Tuning a minibinder against a DUF4262 domain-containing protein

The surface this binder covered on its target, a DUF4262 domain-containing protein, combined a strand with several helical patches. The strand offered backbone groups for hydrogen bonding alongside aromatic and aliphatic side chains, while the helices mixed histidines and other polar residues with hydrophobic ones.

Target sequence: MVPEDEIGPGFAYTIGLSHTHGASELAMFGLDVHAMHRMLNRLGAKSAAGTVLTEGQRHSDVADGHQVALRQVDLRWYRTFFGKAIGFYRRPPFPVSQVAWPDVDDRFHWEEQAEEGHRESQPQLWLPPSEHPVGTWTAEL

Starting binder, 67 residues: VINLINIEGAGKSKKEVEKLAKELLEWDGDKNKKVKIIFKEIGGVLHSTLIFYSDDDEEDAEFLDNN

Predicted structure:
């Protein structure tokens, strides 16, 4: 069953929103691949249709029953995660927003009250790499 | 409409990734969507990149596949 396919350390991101629409690219981490694919398509379609996506927004019409949160990615992470986008655009900075997803109680992975396992599910890419805790997404950096 | 979606993964076999890519296309249901699959072994671990694109973006998808 595809939705139960596991949250391995996978991630997804768009290429084209900045080129075609002057908008931020979108990136998503640590969720089931089918869910990430679906949510990036939904949110990207909203952006392509003219919805402005900015740091700190919450969107409730993207993840069934939950809000997602937008956080601006620090460009020092681009070589770590977004090599295909660098190759396409030839140079940063193309803006990237991380689309964060919450735990079952709608707590995000940067919040102290989030479930223990949830805090490791996603990186905090608005932090510079020097300030980011070592974890699943940074263990090899 | 998003032109390209890149999905990065590690640790799955080629067969598992190919199955996932097919399932994602079927789940999307958009008959204009296609996928390119890139495998690269880094440090003994198989890495995969799925590039989902529409017919209108075939040249851009081909560029990403080759670079």
């Amino acid at each position: 069953m595809v939705p139960e396919d596991e949250i391995g350390p996978g991630f997804a991101y768009t290429i084209g929103l900045s080129h075609t629409h002057g908008a931020s690219e979108l990136a998503m981490f640590g969720l089931d691949v089918h869910a990430m694919h679906r949510m990036l398509n939904r949110l990207g379609a909203k952006s392509a249709a003219g919805t402005v996506l900015t740091e700190g927004q919450r969107h409730s019409d993207v993840a069934d029953g939950h809000q997602v949160a937008l956080r601006q990615v620090d460009l020092r992470w681009y070589r770590t995660f977004f090599g295909k986008a660098i190759g396409f655009y030839r140079r940063p900075p193309f803006p990237v927003s991380q689309v964060a997803w919450p735990d079952v109680d709608d707590r995000f992975h940067w919040e102290e009250q989030a479930e223990e396992g949830h805090r490791e599910s996603q990186p905090q890419l608005w932090l510079p790499p020097s300030e980011h805790p070592v974890g699943t997404w940074t263990a090899e950096l | 409409v998003i032109n390209l979606i890149n999905i990065e993964g590690a640790g799955k076999s080629k067969k598992e990734v190919e199955k996932l890519a097919k399932e994602l296309l079927e789940w999307d249901g958009d008959k204009n969507k296609k996928v390119k699959i890139i495998f690269k072994e880094i440090g003994g671990v198989l890495h995969s990149t799925l590039i989902f694109y529409s017919d209108d973006d075939e040249e851009d998808a081909e560029f990403l596949d080759n670079n």

Every structure and binding outcome here came from prediction rather than measurement. Each mutant was made from the current lead, initially the starting binder, and compared with it.

The edit p.Leu64Ala shortened a leucine in the binder's second helix that lay against target Ile15, Lys84 and Phe88, with a backbone hydrogen bond to Lys84. Owing to this edit, the predicted complex weakened. The mutant could not be placed reliably on the target, perhaps because alanine was too small to fill the space among those side chains.

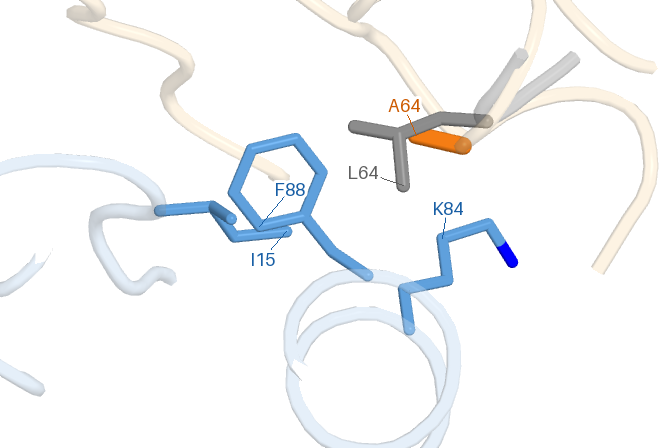
The p.Leu64Ala site, with the old side chain in gray, the new one in orange, and target Ile15, Lys84 and Phe88 in blue. Here and below, any dashes link polar atoms that lie close in one sampled model; the description keeps to bonds found in a majority of the models.

In the binder's first strand, p.Leu4Gln replaced a leucine that only grazed target Tyr13, Thr14 and Ile15. With this edit, modelled binding held steady, and the lead was unchanged. Gln4 paired its backbone with target Ile15, an interaction that needs no hydrophobic side chain. Elsewhere, new packing against target His34, His37 and Lys84 came with the loss of binder Leu64's hydrogen bond.

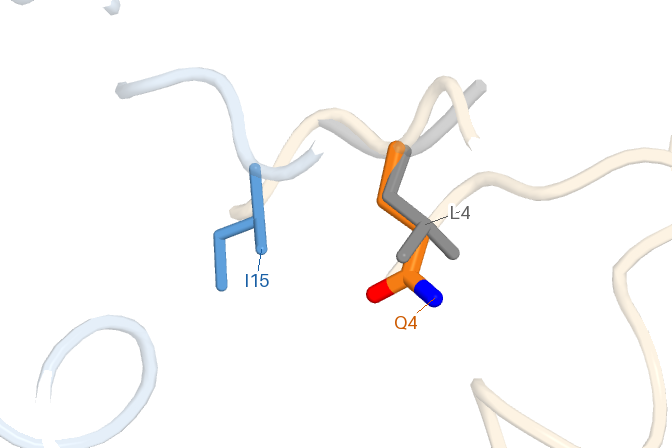
The p.Leu4Gln edit beside target Ile15.

The pair p.Leu20Gly + p.Leu24Glu altered the binder's first helix, where Leu20 rested on target Val33 and Leu24 on target His34 and His37. Introducing both left predicted binding intact, and neither was kept. Gly20 just brushed His34, while Glu24 retained both histidine contacts and hydrogen-bonded to His37, suggesting that this patch could accommodate a polar partner.

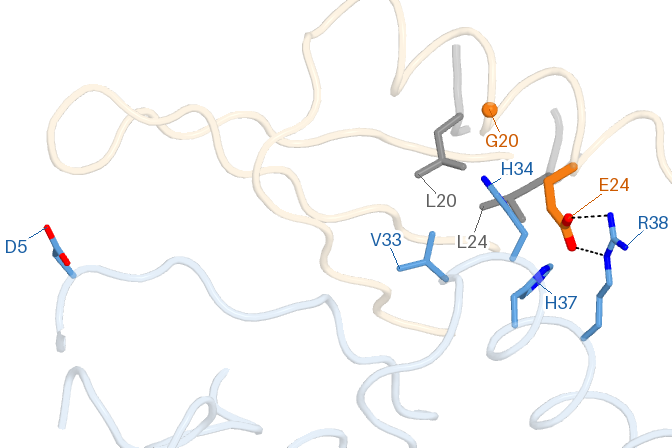
The p.Leu20Gly + p.Leu24Glu edits with target Asp5, Val33, His34, His37 and Arg38.

The edit p.Leu4Asn replaced the binder leucine that skimmed target Tyr13, Thr14 and Ile15. Owing to this change, the computed complex weakened, and no dependable binding arrangement emerged. Since glutamine was tolerated, polarity alone seemed an unlikely cause. Asparagine holds its amide closer to the backbone, where it may have disturbed strand pairing.

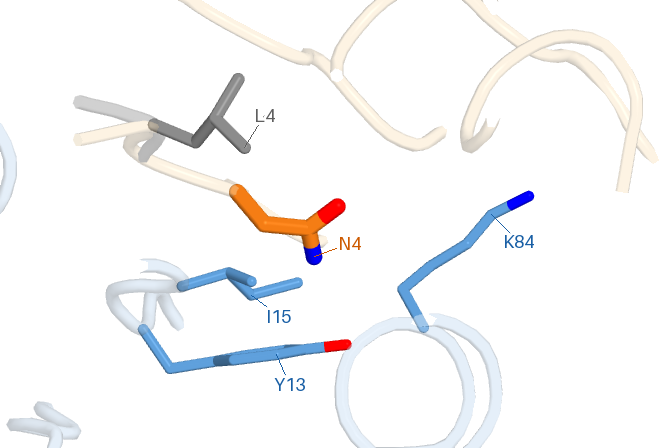
The p.Leu4Asn mutant laid onto the earlier design's pose, with target Tyr13, Ile15 and Lys84.

In p.Asn6Leu + p.Glu23Asp, both original binder residues made only glancing contact: Asn6 in the first strand with target Phe11 and Ala12, and Glu23 in the first helix with target His34. With these edits, predicted binding improved, and the mutant became the current lead. Leu6 paired its backbone with target Tyr13 and nestled against Tyr13, Ile15 and Lys84, whose ring and carbon chains suit a hydrophobic neighbor. Binder Ile2 also gained a backbone hydrogen bond to target Thr20, while Asp23 stayed peripheral. Leu6 looked the likelier contributor, but neither edit was tried alone.

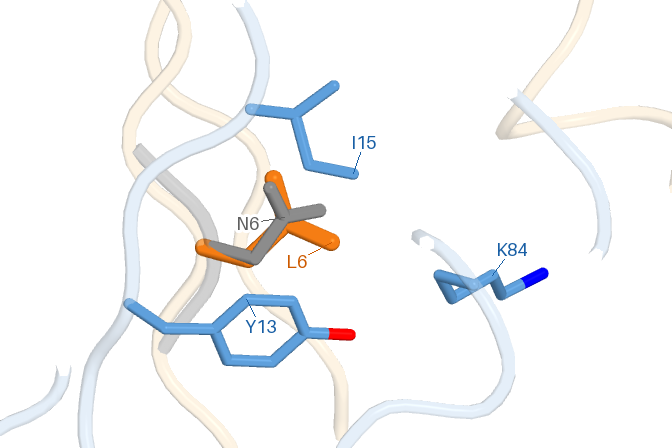
The p.Asn6Leu edit with target Tyr13, Ile15 and Lys84.

Further along the binder's first strand, p.Gly9Phe replaced a glycine that lightly touched target Ile7. Introducing it left expected binding about the same, so the current lead stood. Phe9 merely skirted target Pro9 and Gly10, probably burying little of its ring, although binder Ile7 and Glu8 gained contacts with target Ala12 and Tyr13, respectively.

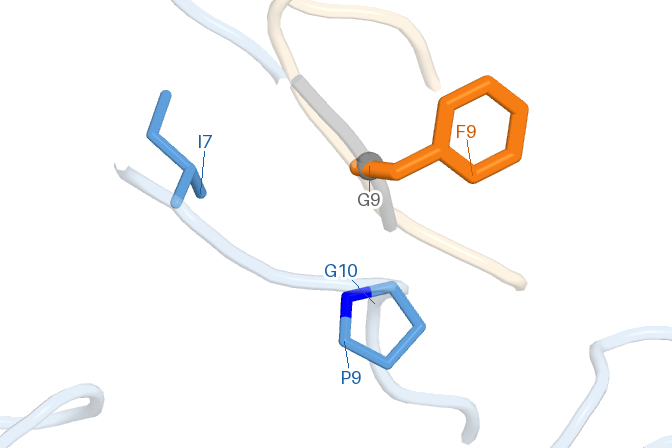
The p.Gly9Phe edit with target Ile7, Pro9 and Gly10.

The mutant p.Ile7Thr + p.Lys33Tyr changed binder Ile7, which sat against target Val33 and His37, and second-strand Lys33, which scarcely reached target Asn41. Owing to these edits, the predicted complex weakened sharply. Thr7 only grazed target Phe11, Tyr33 found no consistent partner, and binder Ile2 lost its bond to target Thr20. Losing isoleucine's hydrophobic packing was a plausible cause, though the edits were not separated.

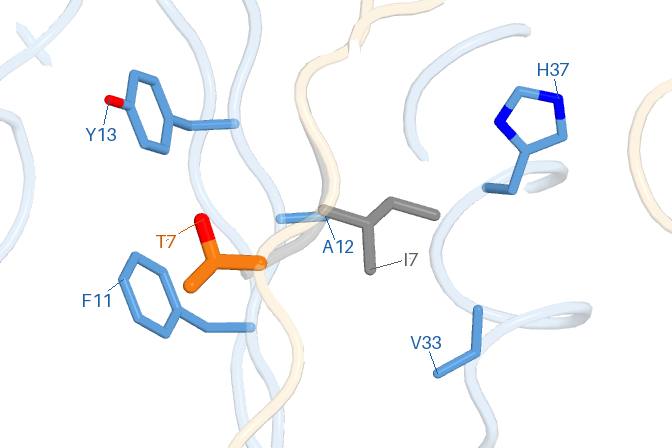
The p.Ile7Thr edit with target Phe11, Ala12, Tyr13, Val33 and His37.

The pair p.Leu20Val + p.Lys33Ile replaced binder Leu20, then touching target Ile7 and Val33, and the same lysine near target Asn41. With both, computed binding held steady, and neither was retained. Val20 brushed target Glu6 and Val33, and Ile33 made no lasting contact. The lysine therefore seemed dispensable, though that did not establish that tyrosine was harmless there.

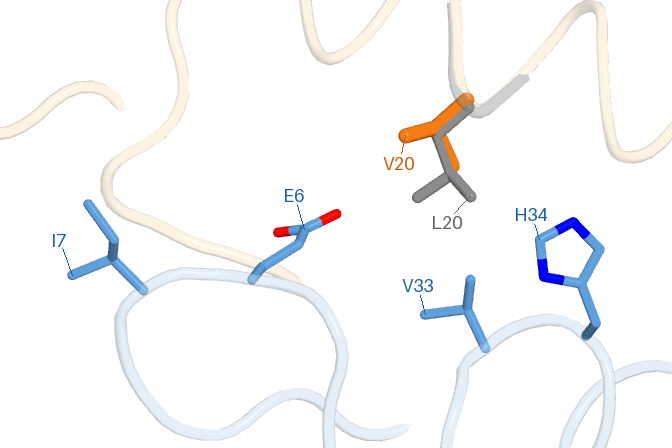
The p.Leu20Val edit with target Glu6, Ile7, Val33 and His34.

In p.Leu20Thr + p.Phe52Trp, that leucine beside target Ile7 and Val33 changed along with binder Phe52, which leaned on target His37 from the third strand. Introducing the pair left predicted binding intact without displacing the current lead. Thr20 kept the Val33 contact, and Trp52 both touched and hydrogen-bonded to His37. That gain may have been offset as binder Ile5 lost contact with target Asn41, and binder Ile7 with His37.

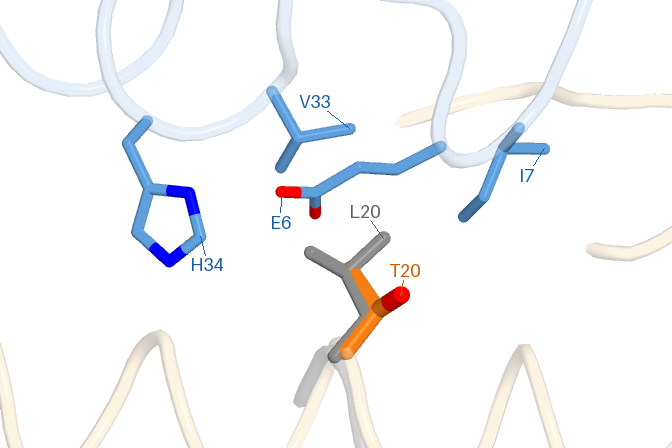
The p.Leu20Thr edit with target Glu6, Ile7, Val33 and His34.

The edit p.Leu4Thr changed a binder leucine whose backbone, in the current lead, paired with target Ile15. Owing to this edit, the modelled complex weakened. Thr4 kept that hydrogen bond, so the contacts did not explain the decline. Like asparagine, threonine puts a polar group near the backbone, which may have suited this site poorly.

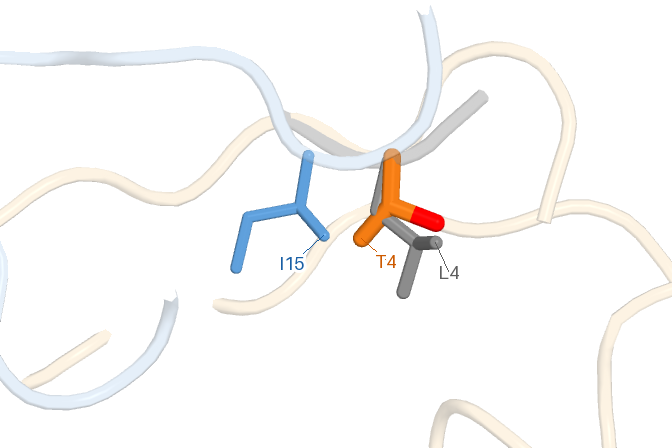
The p.Leu4Thr edit beside target Ile15.

The mutant p.Leu20Arg + p.Asp60Glu altered binder Leu20, against target Ile7 and Val33, and second-helix Asp60, against target Phe88. With these edits, predicted binding was essentially unchanged, as was the current lead. Arg20 still met Val33 and Glu60 still met Phe88, presumably through the carbon portions of their side chains.

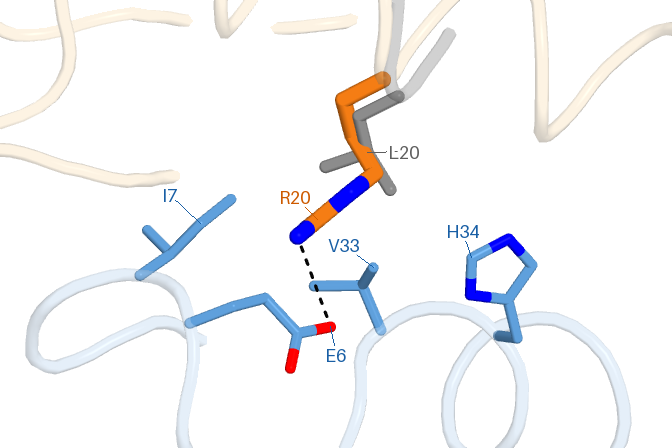
The p.Leu20Arg edit with target Glu6, Ile7, Val33 and His34.

In a binder loop, p.Lys12His replaced a lysine that lay along target Glu6 and Ile7 and hydrogen-bonded to the Glu6 backbone. Introducing it left modelled binding intact, and it was not carried forward. His12 had no stable target contact, suggesting that this meeting of loops contributed little.

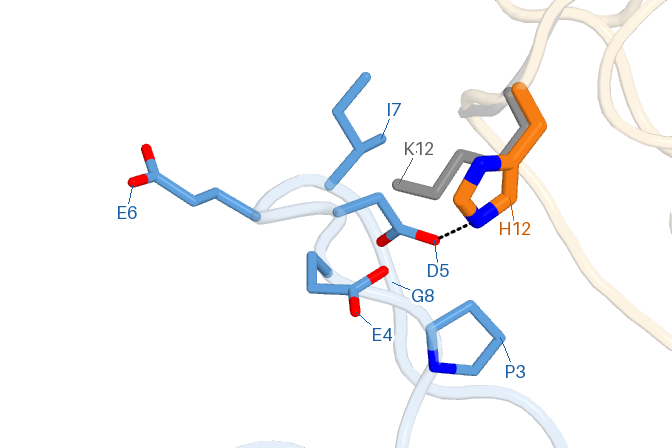
The p.Lys12His edit with target Pro3, Glu4, Asp5, Glu6, Ile7 and Gly8.

In the binder's first helix, p.Trp27Glu replaced a tryptophan resting on target Arg38. Owing to this edit, the predicted complex strengthened, and the mutant became the current lead. Glu27 touched and hydrogen-bonded to target His34, which binder Leu20 now also contacted. A carboxylate can accept a hydrogen bond from histidine, and its charge may also have suited nearby Arg38.

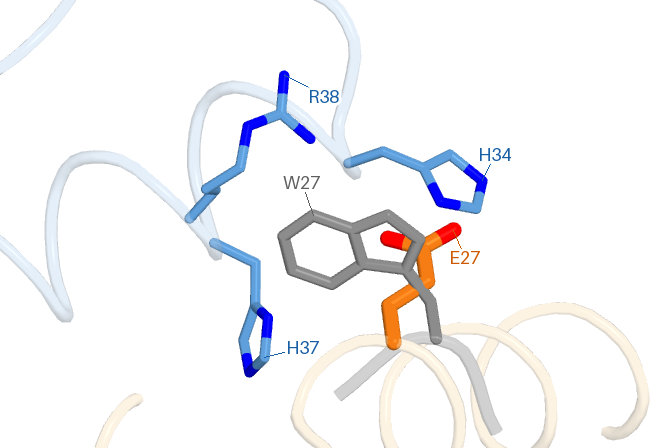
The p.Trp27Glu edit with target His34, His37 and Arg38.

At the binder's amino terminus, p.Val1Ser replaced a valine that sat against target Thr20. With this edit, computed binding improved, making this mutant the current lead. Ser1 hardly touched Thr20, so the contacts offered no explanation. A small polar residue may simply have suited an exposed chain end.

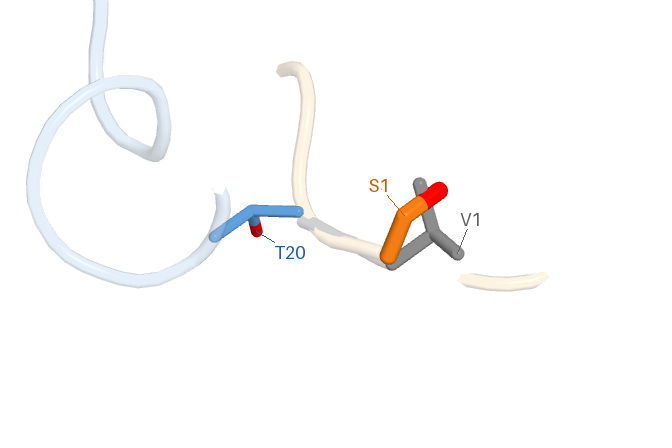
The p.Val1Ser edit beside target Thr20.

The edit p.Leu20Met changed the binder leucine now lying against target Val33 and His34. Introducing it left predicted binding about the same, and leucine stayed. Met20 kept only the Val33 contact, while binder Ile5 reached target His37. Together with the other substitutions here, this suggested a permissive position.

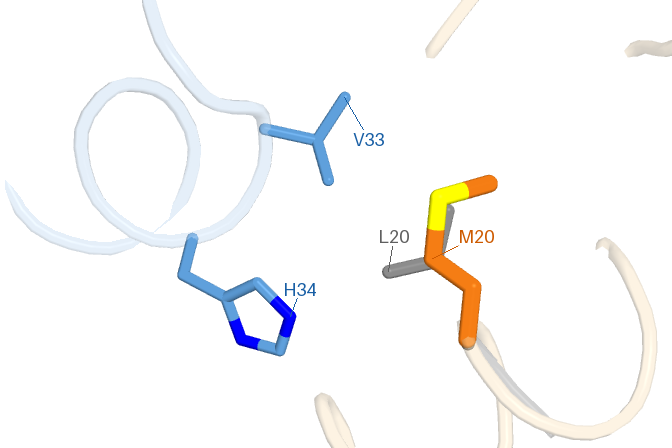
The p.Leu20Met edit with target Val33 and His34.

The pair p.Glu27Arg + p.Asp28Phe replaced neighboring binder acids: Glu27 touched and hydrogen-bonded to target His34, while Asp28 touched target His37 and hydrogen-bonded to Asn41. Owing to these edits, the modelled complex weakened. Arg27 and Phe28 still met their histidines, but both hydrogen bonds vanished. Binder Ile5 also shifted from target Leu40 to His37, and binder Leu20 lost His34. The missing bonds or negative charge probably mattered, though neither edit could be singled out.

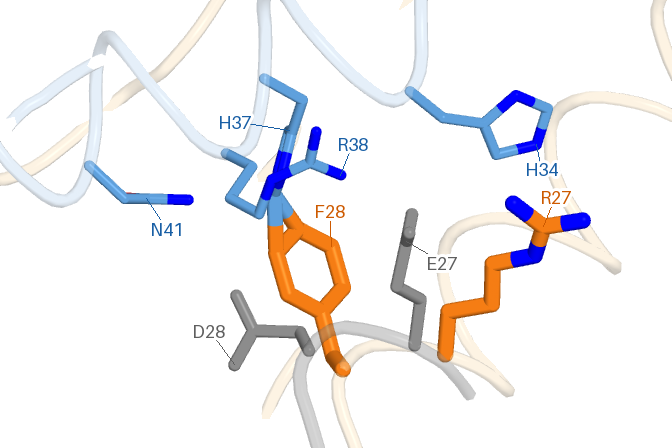
The p.Glu27Arg + p.Asp28Phe edits with target His34, His37, Arg38 and Asn41.

The best design overall carried p.Val1Ser + p.Asn6Leu + p.Glu23Asp + p.Trp27Glu. Its predicted binding was far better than the starting binder's, and its interface was modelled with confidence.

Final binder sequence: SINLILIEGAGKSKKEVEKLAKDLLEEDGDKNKKVKIIFKEIGGVLHSTLIFYSDDDEEDAEFLDNN

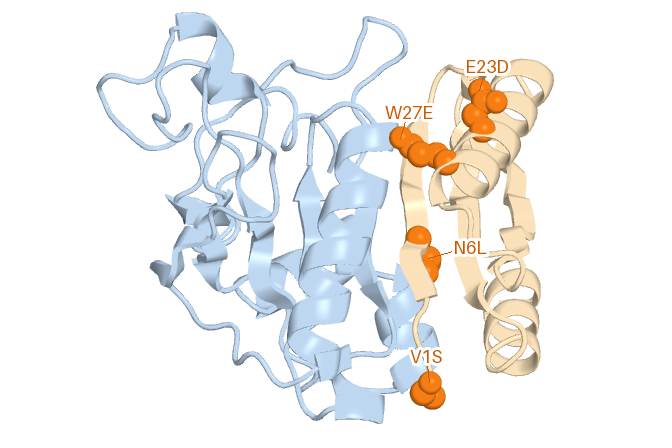
The whole final complex, with the target in pale blue, the binder in pale orange, and side chains that differ from the start as orange spheres.

The predictions favored a binder strand whose positions 4, 6 and 8 paired backbones with target Ile15, Tyr13 and Phe11. Around it they favored substantial hydrophobic side chains: Leu6 against target Tyr13, Ile15 and Lys84, Ile7 against target Val33 and His37, and Leu64 against target Ile15, Lys84 and Phe88. In the binder's first helix they favored acids at 27 and 28, hydrogen-bonded to target His34 and Asn41, and at position 1 they preferred serine to valine. The evidence for positions 6, 7 and 28 came only from paired edits.

Binder position 20 accepted varied chemistry, and the changes at 9 and 12 made little predicted difference. The changes to avoid were short polar residues at 4, alanine at 64, threonine at 7 combined with tyrosine at 33, and trading the acids at 27 and 28 for arginine and phenylalanine.